User: The target is an archaeal DUF1284 domain-containing protein.

Target sequence: MEDDREPGSKLRGHHLICLNFFRGEGYSEDFIKNIYEVLKKEKVEIVSGPDEVCAKCPYLKDEKCASHEYTNEMILVQDKEALGLLGFIPGEIVDWKMISAIIPDILDEWKVQFCAGCGYRKVCFNE

Starting binder sequence: SPSLRALERVIAKARRIGKKMSDAELRKYGVHVIKRELRREGRHMAELFSQLSDDEIREVLKRIVRNLAPFLSEEEVNNMAERALQFVKYFLQ

Predicted starting complex, target first:
Amino acid sequence: MEDDREPGSKLRGHHLICLNFFRGEGYSEDFIKNIYEVLKKEKVEIVSGPDEVCAKCPYLKDEKCASHEYTNEMILVQDKEALGLLGFIPGEIVDWKMISAIIPDILDEWKVQFCAGCGYRKVCFNE
Amino acid sequence: SPSLRALERVIAKARRIGKKMSDAELRKYGVHVIKRELRREGRHMAELFSQLSDDEIREVLKRIVRNLAPFLSEEEVNNMAERALQFVKYFLQ
């Protein structure tokens, strides 16, 4: 019943947090457009590894994501930490509204652990 | 022991949080509150749970749920405890 209308976007752990702060900045117009389409959906299915956002990312190679700042292994750790902070596990289907309601409770921890080294920190928080 | 003190901290925190949230909010978000507080005590809760059977872990989790949300029926307590157990197995074991 609760998921019979829309399948929901498949998202990895750190995207569940970071996309709440998306300001329209990204690698390409196609990347940005895709994020807006992801954000329009009511539901998210939590996945491990590359997701629908990664599908438009220039750093995705051979089902591994490695940017200049992060190895694939670092991103997988970041994903697991995000899920632990939020209280989810892979395979769950959740509403964006539930995710957004949790964010204020965990944001300070997330900022300290992961945002300090992120190239988008100033954009996300208008710094 | 440090593990038992960590459990006492989780229970005390659950009780305080439960007083600040409505019954509807606790039904909707209560399991996430429990998961978050268990993870914050991380190593100590993992050490405690490593010494317990699944049934014993369920009883600990039910105790935490009852302190968070004393108004819940036994069925609701069991459901939240089972959901929290799955989180424990993924992150704390």

Every structure and outcome here reflects a prediction of the interface, not a laboratory measurement. How does the binder fare in the first trial, with the mutation F91D?

Advisor: F91D ranks about the same, so the starting design stays. F91, on the binder's helix 4, rests against target residues K80, L83, G84 and I89, whereas aspartate only grazes K80 and G84. Binder H32 also loses contacts. New ones may compensate: binder R39 hydrogen bonds to the backbone of target G84, and binder Y90 reaches target L83.

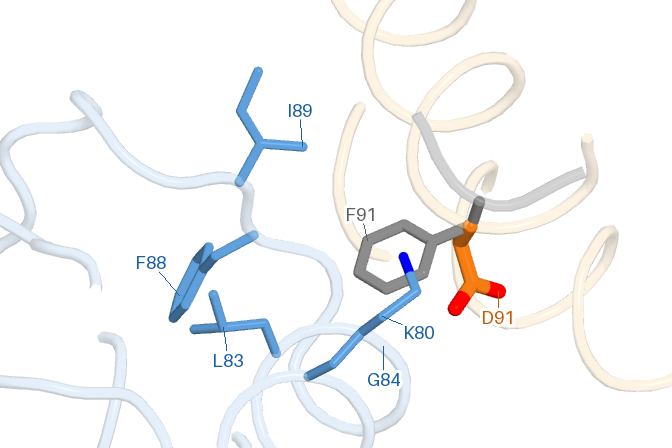
F91D is shown with the old side chain in gray, the new one in orange, and target residues, including K80, L83, G84 and I89, in blue. Dashes in these pictures mark polar contacts in a single prediction; the discussion ignores those that don't recur across predictions.

User: What does R39E do on the binder's helix 2?

Advisor: It ranks worse and is dropped. R39 forms a salt bridge with target E81 and lies against target G84, while the glutamate variant has no reliably predicted placement. Putting a negative charge beside E81 probably turns attraction into repulsion.

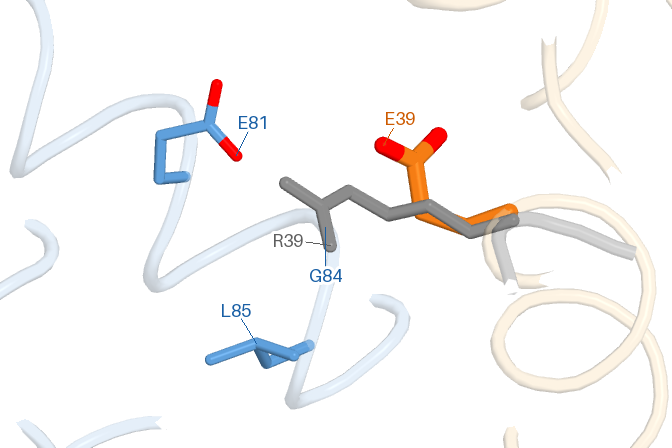
R39E is shown beside target E81, G84 and L85.

User: And F91H?

Advisor: This mutation ranks better, and the variant becomes the best design so far. Histidine keeps the contacts with target K80, L83 and G84, gives up I89, and adds a hydrogen bond to the backbone of F88. Elsewhere, binder R39 gains contact with target L85, while binder H32 loses its hold on target G87, F88 and M98. The likely advantage is a flat ring that still covers the surface and also offers a polar partner to the target's backbone.

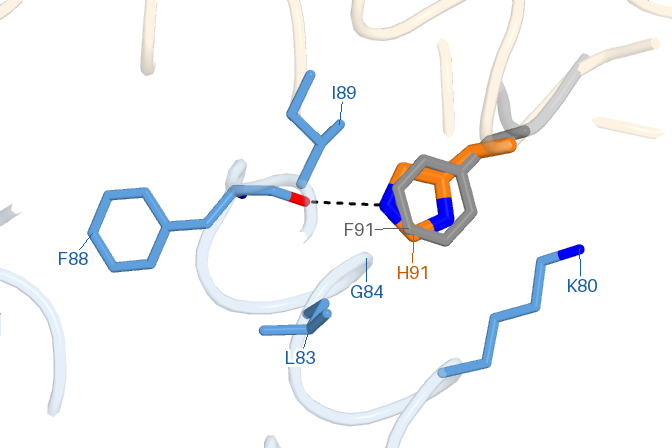
F91H appears with target K80, L83, G84, F88 and I89.

User: With H91 in place, how does R39L compare?

Advisor: R39L ranks worse, so arginine stays. Leucine still touches target G84 but loses L85 and the salt bridge to E81. Since a neutral replacement falls short as well as an acidic one, the site seems to favor arginine's positive charge and reach.

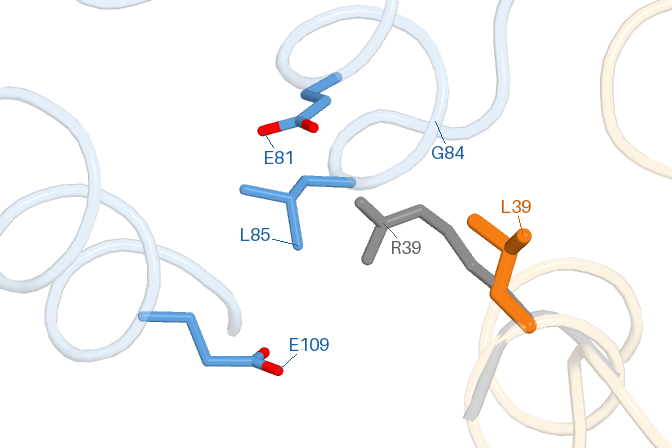
R39L is drawn near target E81, G84, L85 and E109.

User: What happens with Y29A?

Advisor: The ranking is essentially unchanged, and Y29 is retained. This helix 2 tyrosine leans on target M98, while alanine makes no consistent contact. Removing the whole ring has so little effect that this contact is probably peripheral.

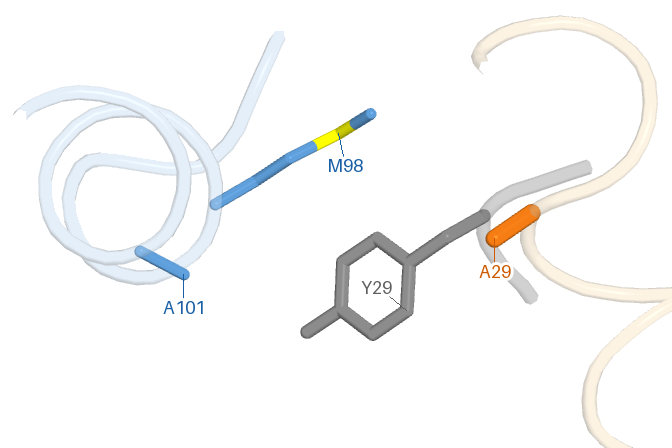
Y29A is shown with target M98 and A101.

User: How about F87D, on the binder's helix 4?

Advisor: That ranks far worse and is set aside. Binder F87 lies over target G84 and G87, and with aspartate the prediction cannot settle on an arrangement. Glycines have no side chain, so they leave backbone exposed for a broad ring to cover. A short, charged group that prefers water is probably a poor substitute.

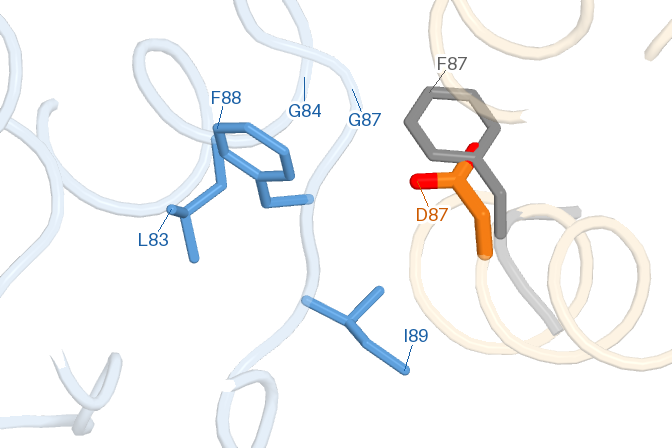
F87D appears alongside target L83, G84, G87, F88 and I89.

User: What comes of H91V?

Advisor: Valine ranks far worse, so H91 stays. It touches only target G84, losing K80, L83 and the hydrogen bond to the F88 backbone. A salt bridge from binder K35 to target E92 and a contact from binder Y90 to target L83 do not make up the difference. Lost contacts alone don't explain this, since aspartate makes few here and is tolerated. Valine's branching close to the backbone may fit this helical position poorly.

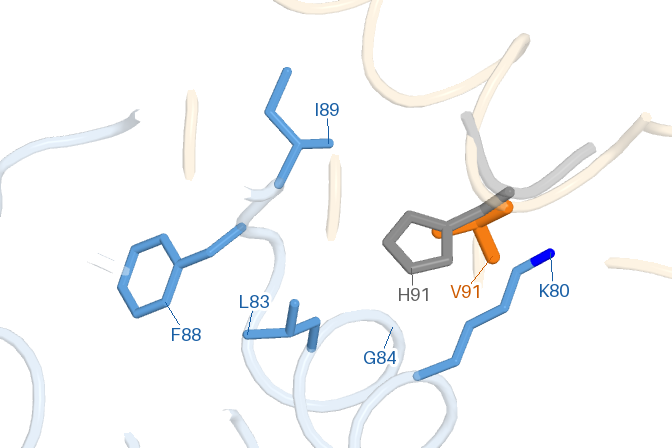
H91V is drawn with target K80, L83, G84, F88 and I89.

User: Where does F87I land?

Advisor: It ranks far worse than the best design so far and is not kept. The ring's contacts with target G84 and G87 give way to an uncertain placement. Isoleucine is hydrophobic too, which suggests that being nonpolar is not enough here.

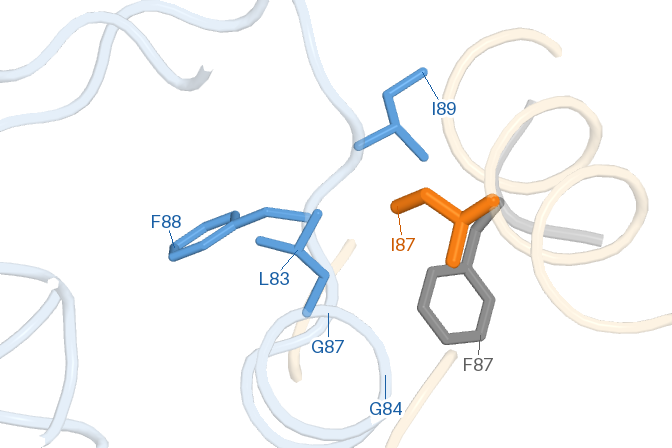
F87I is shown near target G84, G87 and I89.

User: And F87L?

Advisor: Leucine also ranks far worse, leaving F87 in place. Again, no dependable arrangement replaces the packing over target G84 and G87. Leucine generally suits helices well, so the missing flat ring is a likelier cause than a disturbed helix.

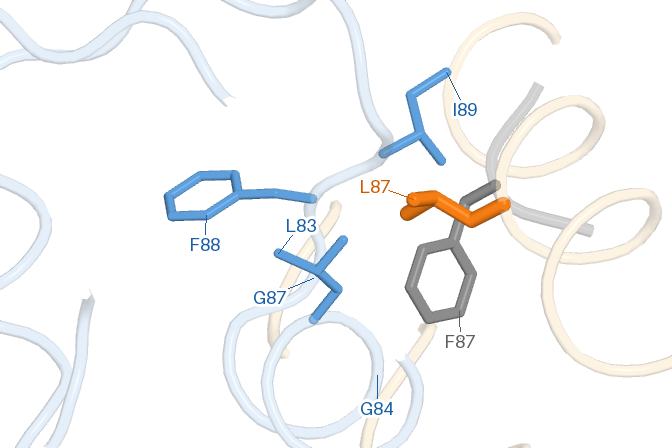
F87L appears with target L83, G84, G87, F88 and I89.

User: What is the result for Y90D?

Advisor: Y90D ranks far worse and is discarded. On helix 4, Y90 nestles against target K80, I89 and P90, and its backbone hydrogen bonds to K80. The aspartate variant cannot be positioned with any certainty. Although an acid might pair with lysine, it presumably cannot replace the ring's coverage of nonpolar I89 and P90.

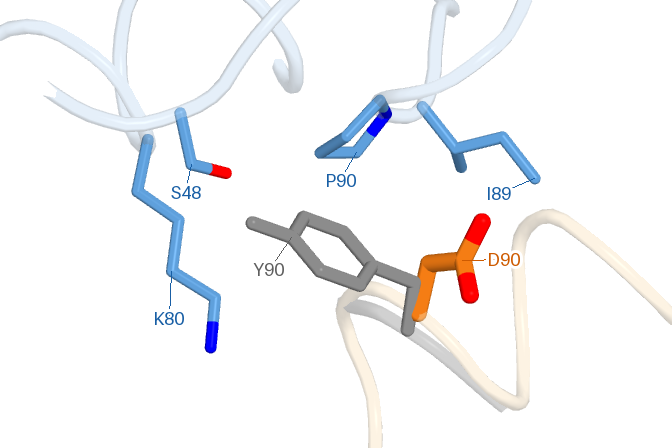
Y90D is overlaid on the earlier design's pose, with target S48, K80, I89 and P90.

User: How does F87T do?

Advisor: This trial ranks far worse, and phenylalanine is retained. The contacts with target G84 and G87 have no trustworthy counterpart in the variant's prediction. Small, polar threonine fares like the acidic and aliphatic replacements, consistent with a need for a broad aromatic face.

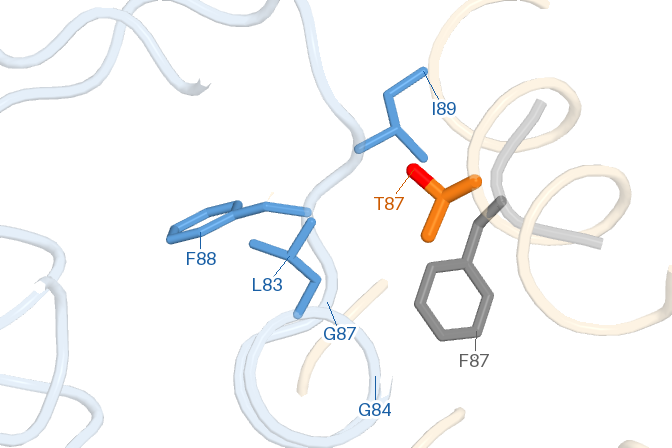
F87T is drawn beside target G84, G87 and I89.

User: What about Y90R?

Advisor: Arginine ranks far worse, so Y90 remains. Where tyrosine sits against target K80, I89 and P90, the variant's placement is unresolved. Repulsion from K80 could contribute, but both charges fare badly here, making loss of the ring the simpler explanation.

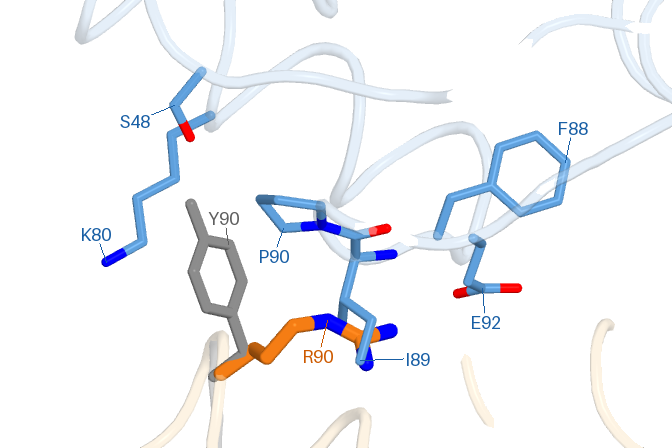
Y90R is superimposed on the earlier design's pose, near target K80, I89, P90 and E92.

User: What does K35G do?

Advisor: K35G ranks far better and joins F91H in the best design so far. K35, on helix 2, touches target G87 and hydrogen bonds to its backbone, whereas glycine only brushes it. Meanwhile, binder H32 leaves target I102 and regains its hydrogen bond to the G87 backbone and its contacts with F88 and M98. Lysine may crowd this target loop, with its removal letting neighbors settle. Glycine usually costs some helix stability, but an easier fit could outweigh that.

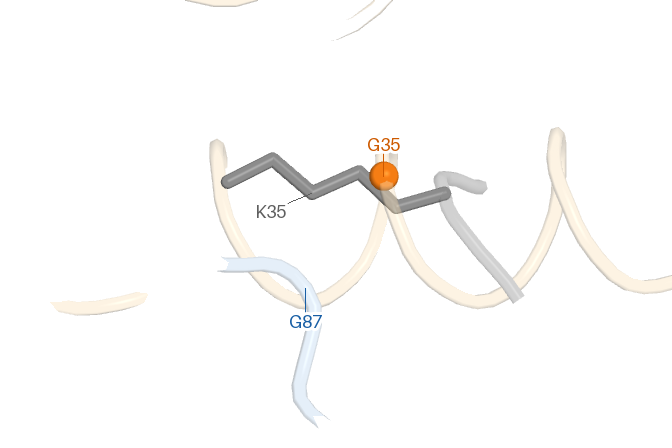
K35G is shown with target G87.

User: Building on that design, how does Q86K fare?

Advisor: It ranks about level and is not adopted. Q86 on helix 4 skims target I89, and lysine makes fuller contact with it. The new charge finds no partner on the target, and the extra packing apparently adds little.

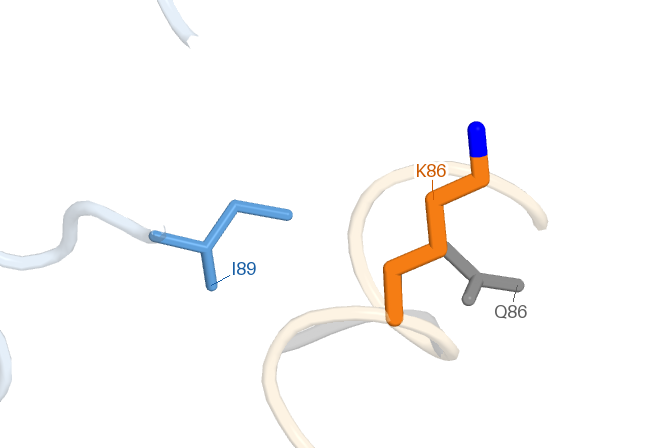
Q86K appears next to target I89.

User: What is the effect of H32N?

Advisor: The ranking hardly moves, so H32 stays on helix 2. Asparagine preserves the hydrogen bond to the backbone of target G87 and the contacts with F88 and M98. It adds a hydrogen bond to target E92, but binder R83 loses its salt bridge to that residue, so the two changes may cancel.

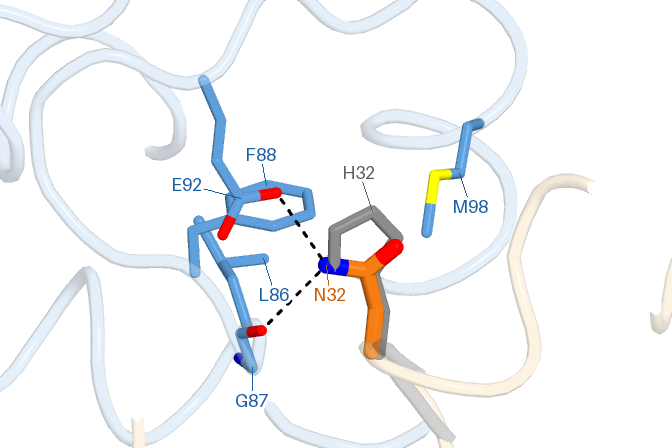
H32N is drawn with target G87, F88, E92 and M98.

User: And H32W?

Advisor: Tryptophan likewise ranks about the same and is not carried forward. It keeps the contacts with target F88 and M98, adds E92 and V94, and hydrogen bonds to E92 instead of the G87 backbone. The position seems to accept quite different sizes, without rewarding the extra coverage.

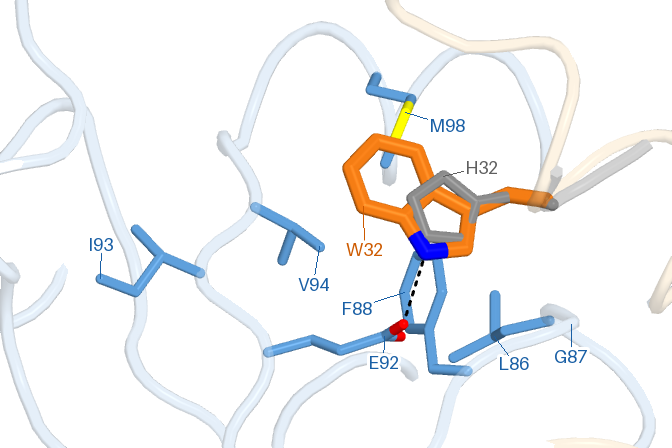
H32W is shown among target G87, F88, E92, V94 and M98.

User: How does R83N compare?

Advisor: It roughly ties with the best design so far, which keeps R83. This helix 4 arginine forms a salt bridge with target E92, while asparagine has no lasting contact. Binder H32 switches its hydrogen bond from target G87 to E92, which may offset the loss.

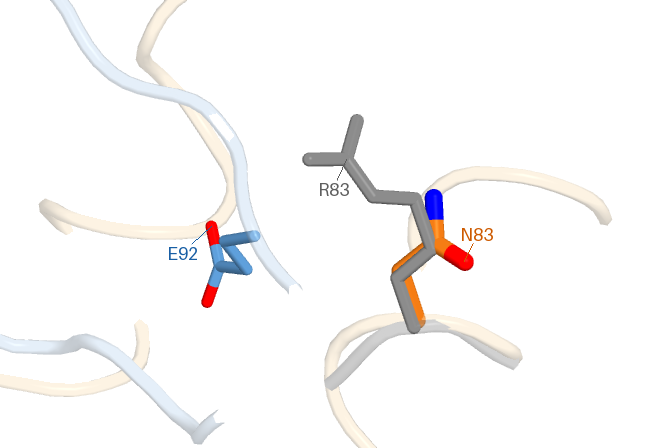
R83N appears beside target E92.

User: What happens with Y90Q?

Advisor: Y90Q ranks far worse and is rejected. Glutamine still touches target I89 but loses the packing against K80 and P90, along with the backbone hydrogen bond to K80. With a neutral replacement faring like the charged ones, tyrosine's broad ring is probably what matters.

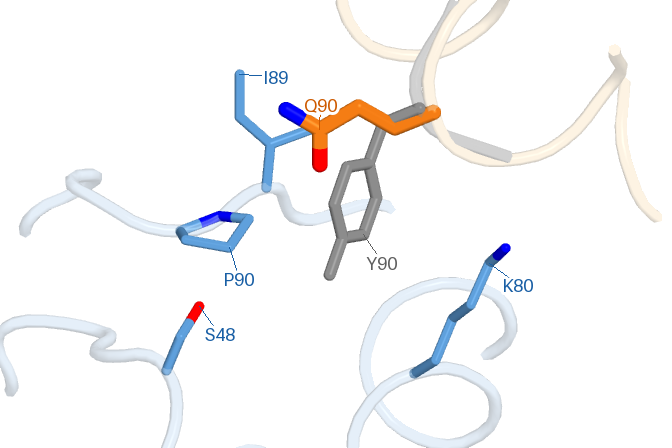
Y90Q is drawn with target S48, K80, I89 and P90.

User: Which design is best overall?

Advisor: The one carrying K35G and F91H. It ranks far better than the start, and its interface is predicted with confidence.

Final binder sequence: SPSLRALERVIAKARRIGKKMSDAELRKYGVHVIGRELRREGRHMAELFSQLSDDEIREVLKRIVRNLAPFLSEEEVNNMAERALQFVKYHLQ

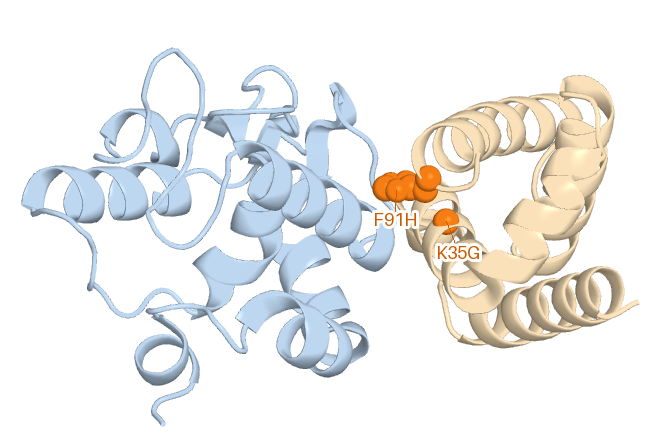
The whole final complex is shown with the target in pale blue, the binder in pale orange, and the changed residues, K35G and F91H, as orange spheres.

User: What does this target want from a binder?

Advisor: The predictions favor flat rings on binder helix 4, covering the target from K80 to P90. Binder F87 lies over target G84 and G87, and binder Y90 spans target K80, I89 and P90. Every replacement tried at either position ranks far worse, though none is aromatic. At binder position 91, histidine does best, combining packing with a hydrogen bond to the target's F88 backbone.

On binder helix 2, they favor a long, positive side chain at 39, where arginine pairs with target E81 and E109 in the final design, and glycine over lysine at 35, facing target G87. Binder R36 also contacts target L85, L86 and I102, but no trial tests its importance. Binder positions 29, 32, 83 and 86 tolerate the mutations tried without gaining from them.

For stronger predicted binding, avoid removing the rings at binder positions 87 and 90, placing valine at 91, giving up the positive charge at 39, or restoring the long lysine at 35.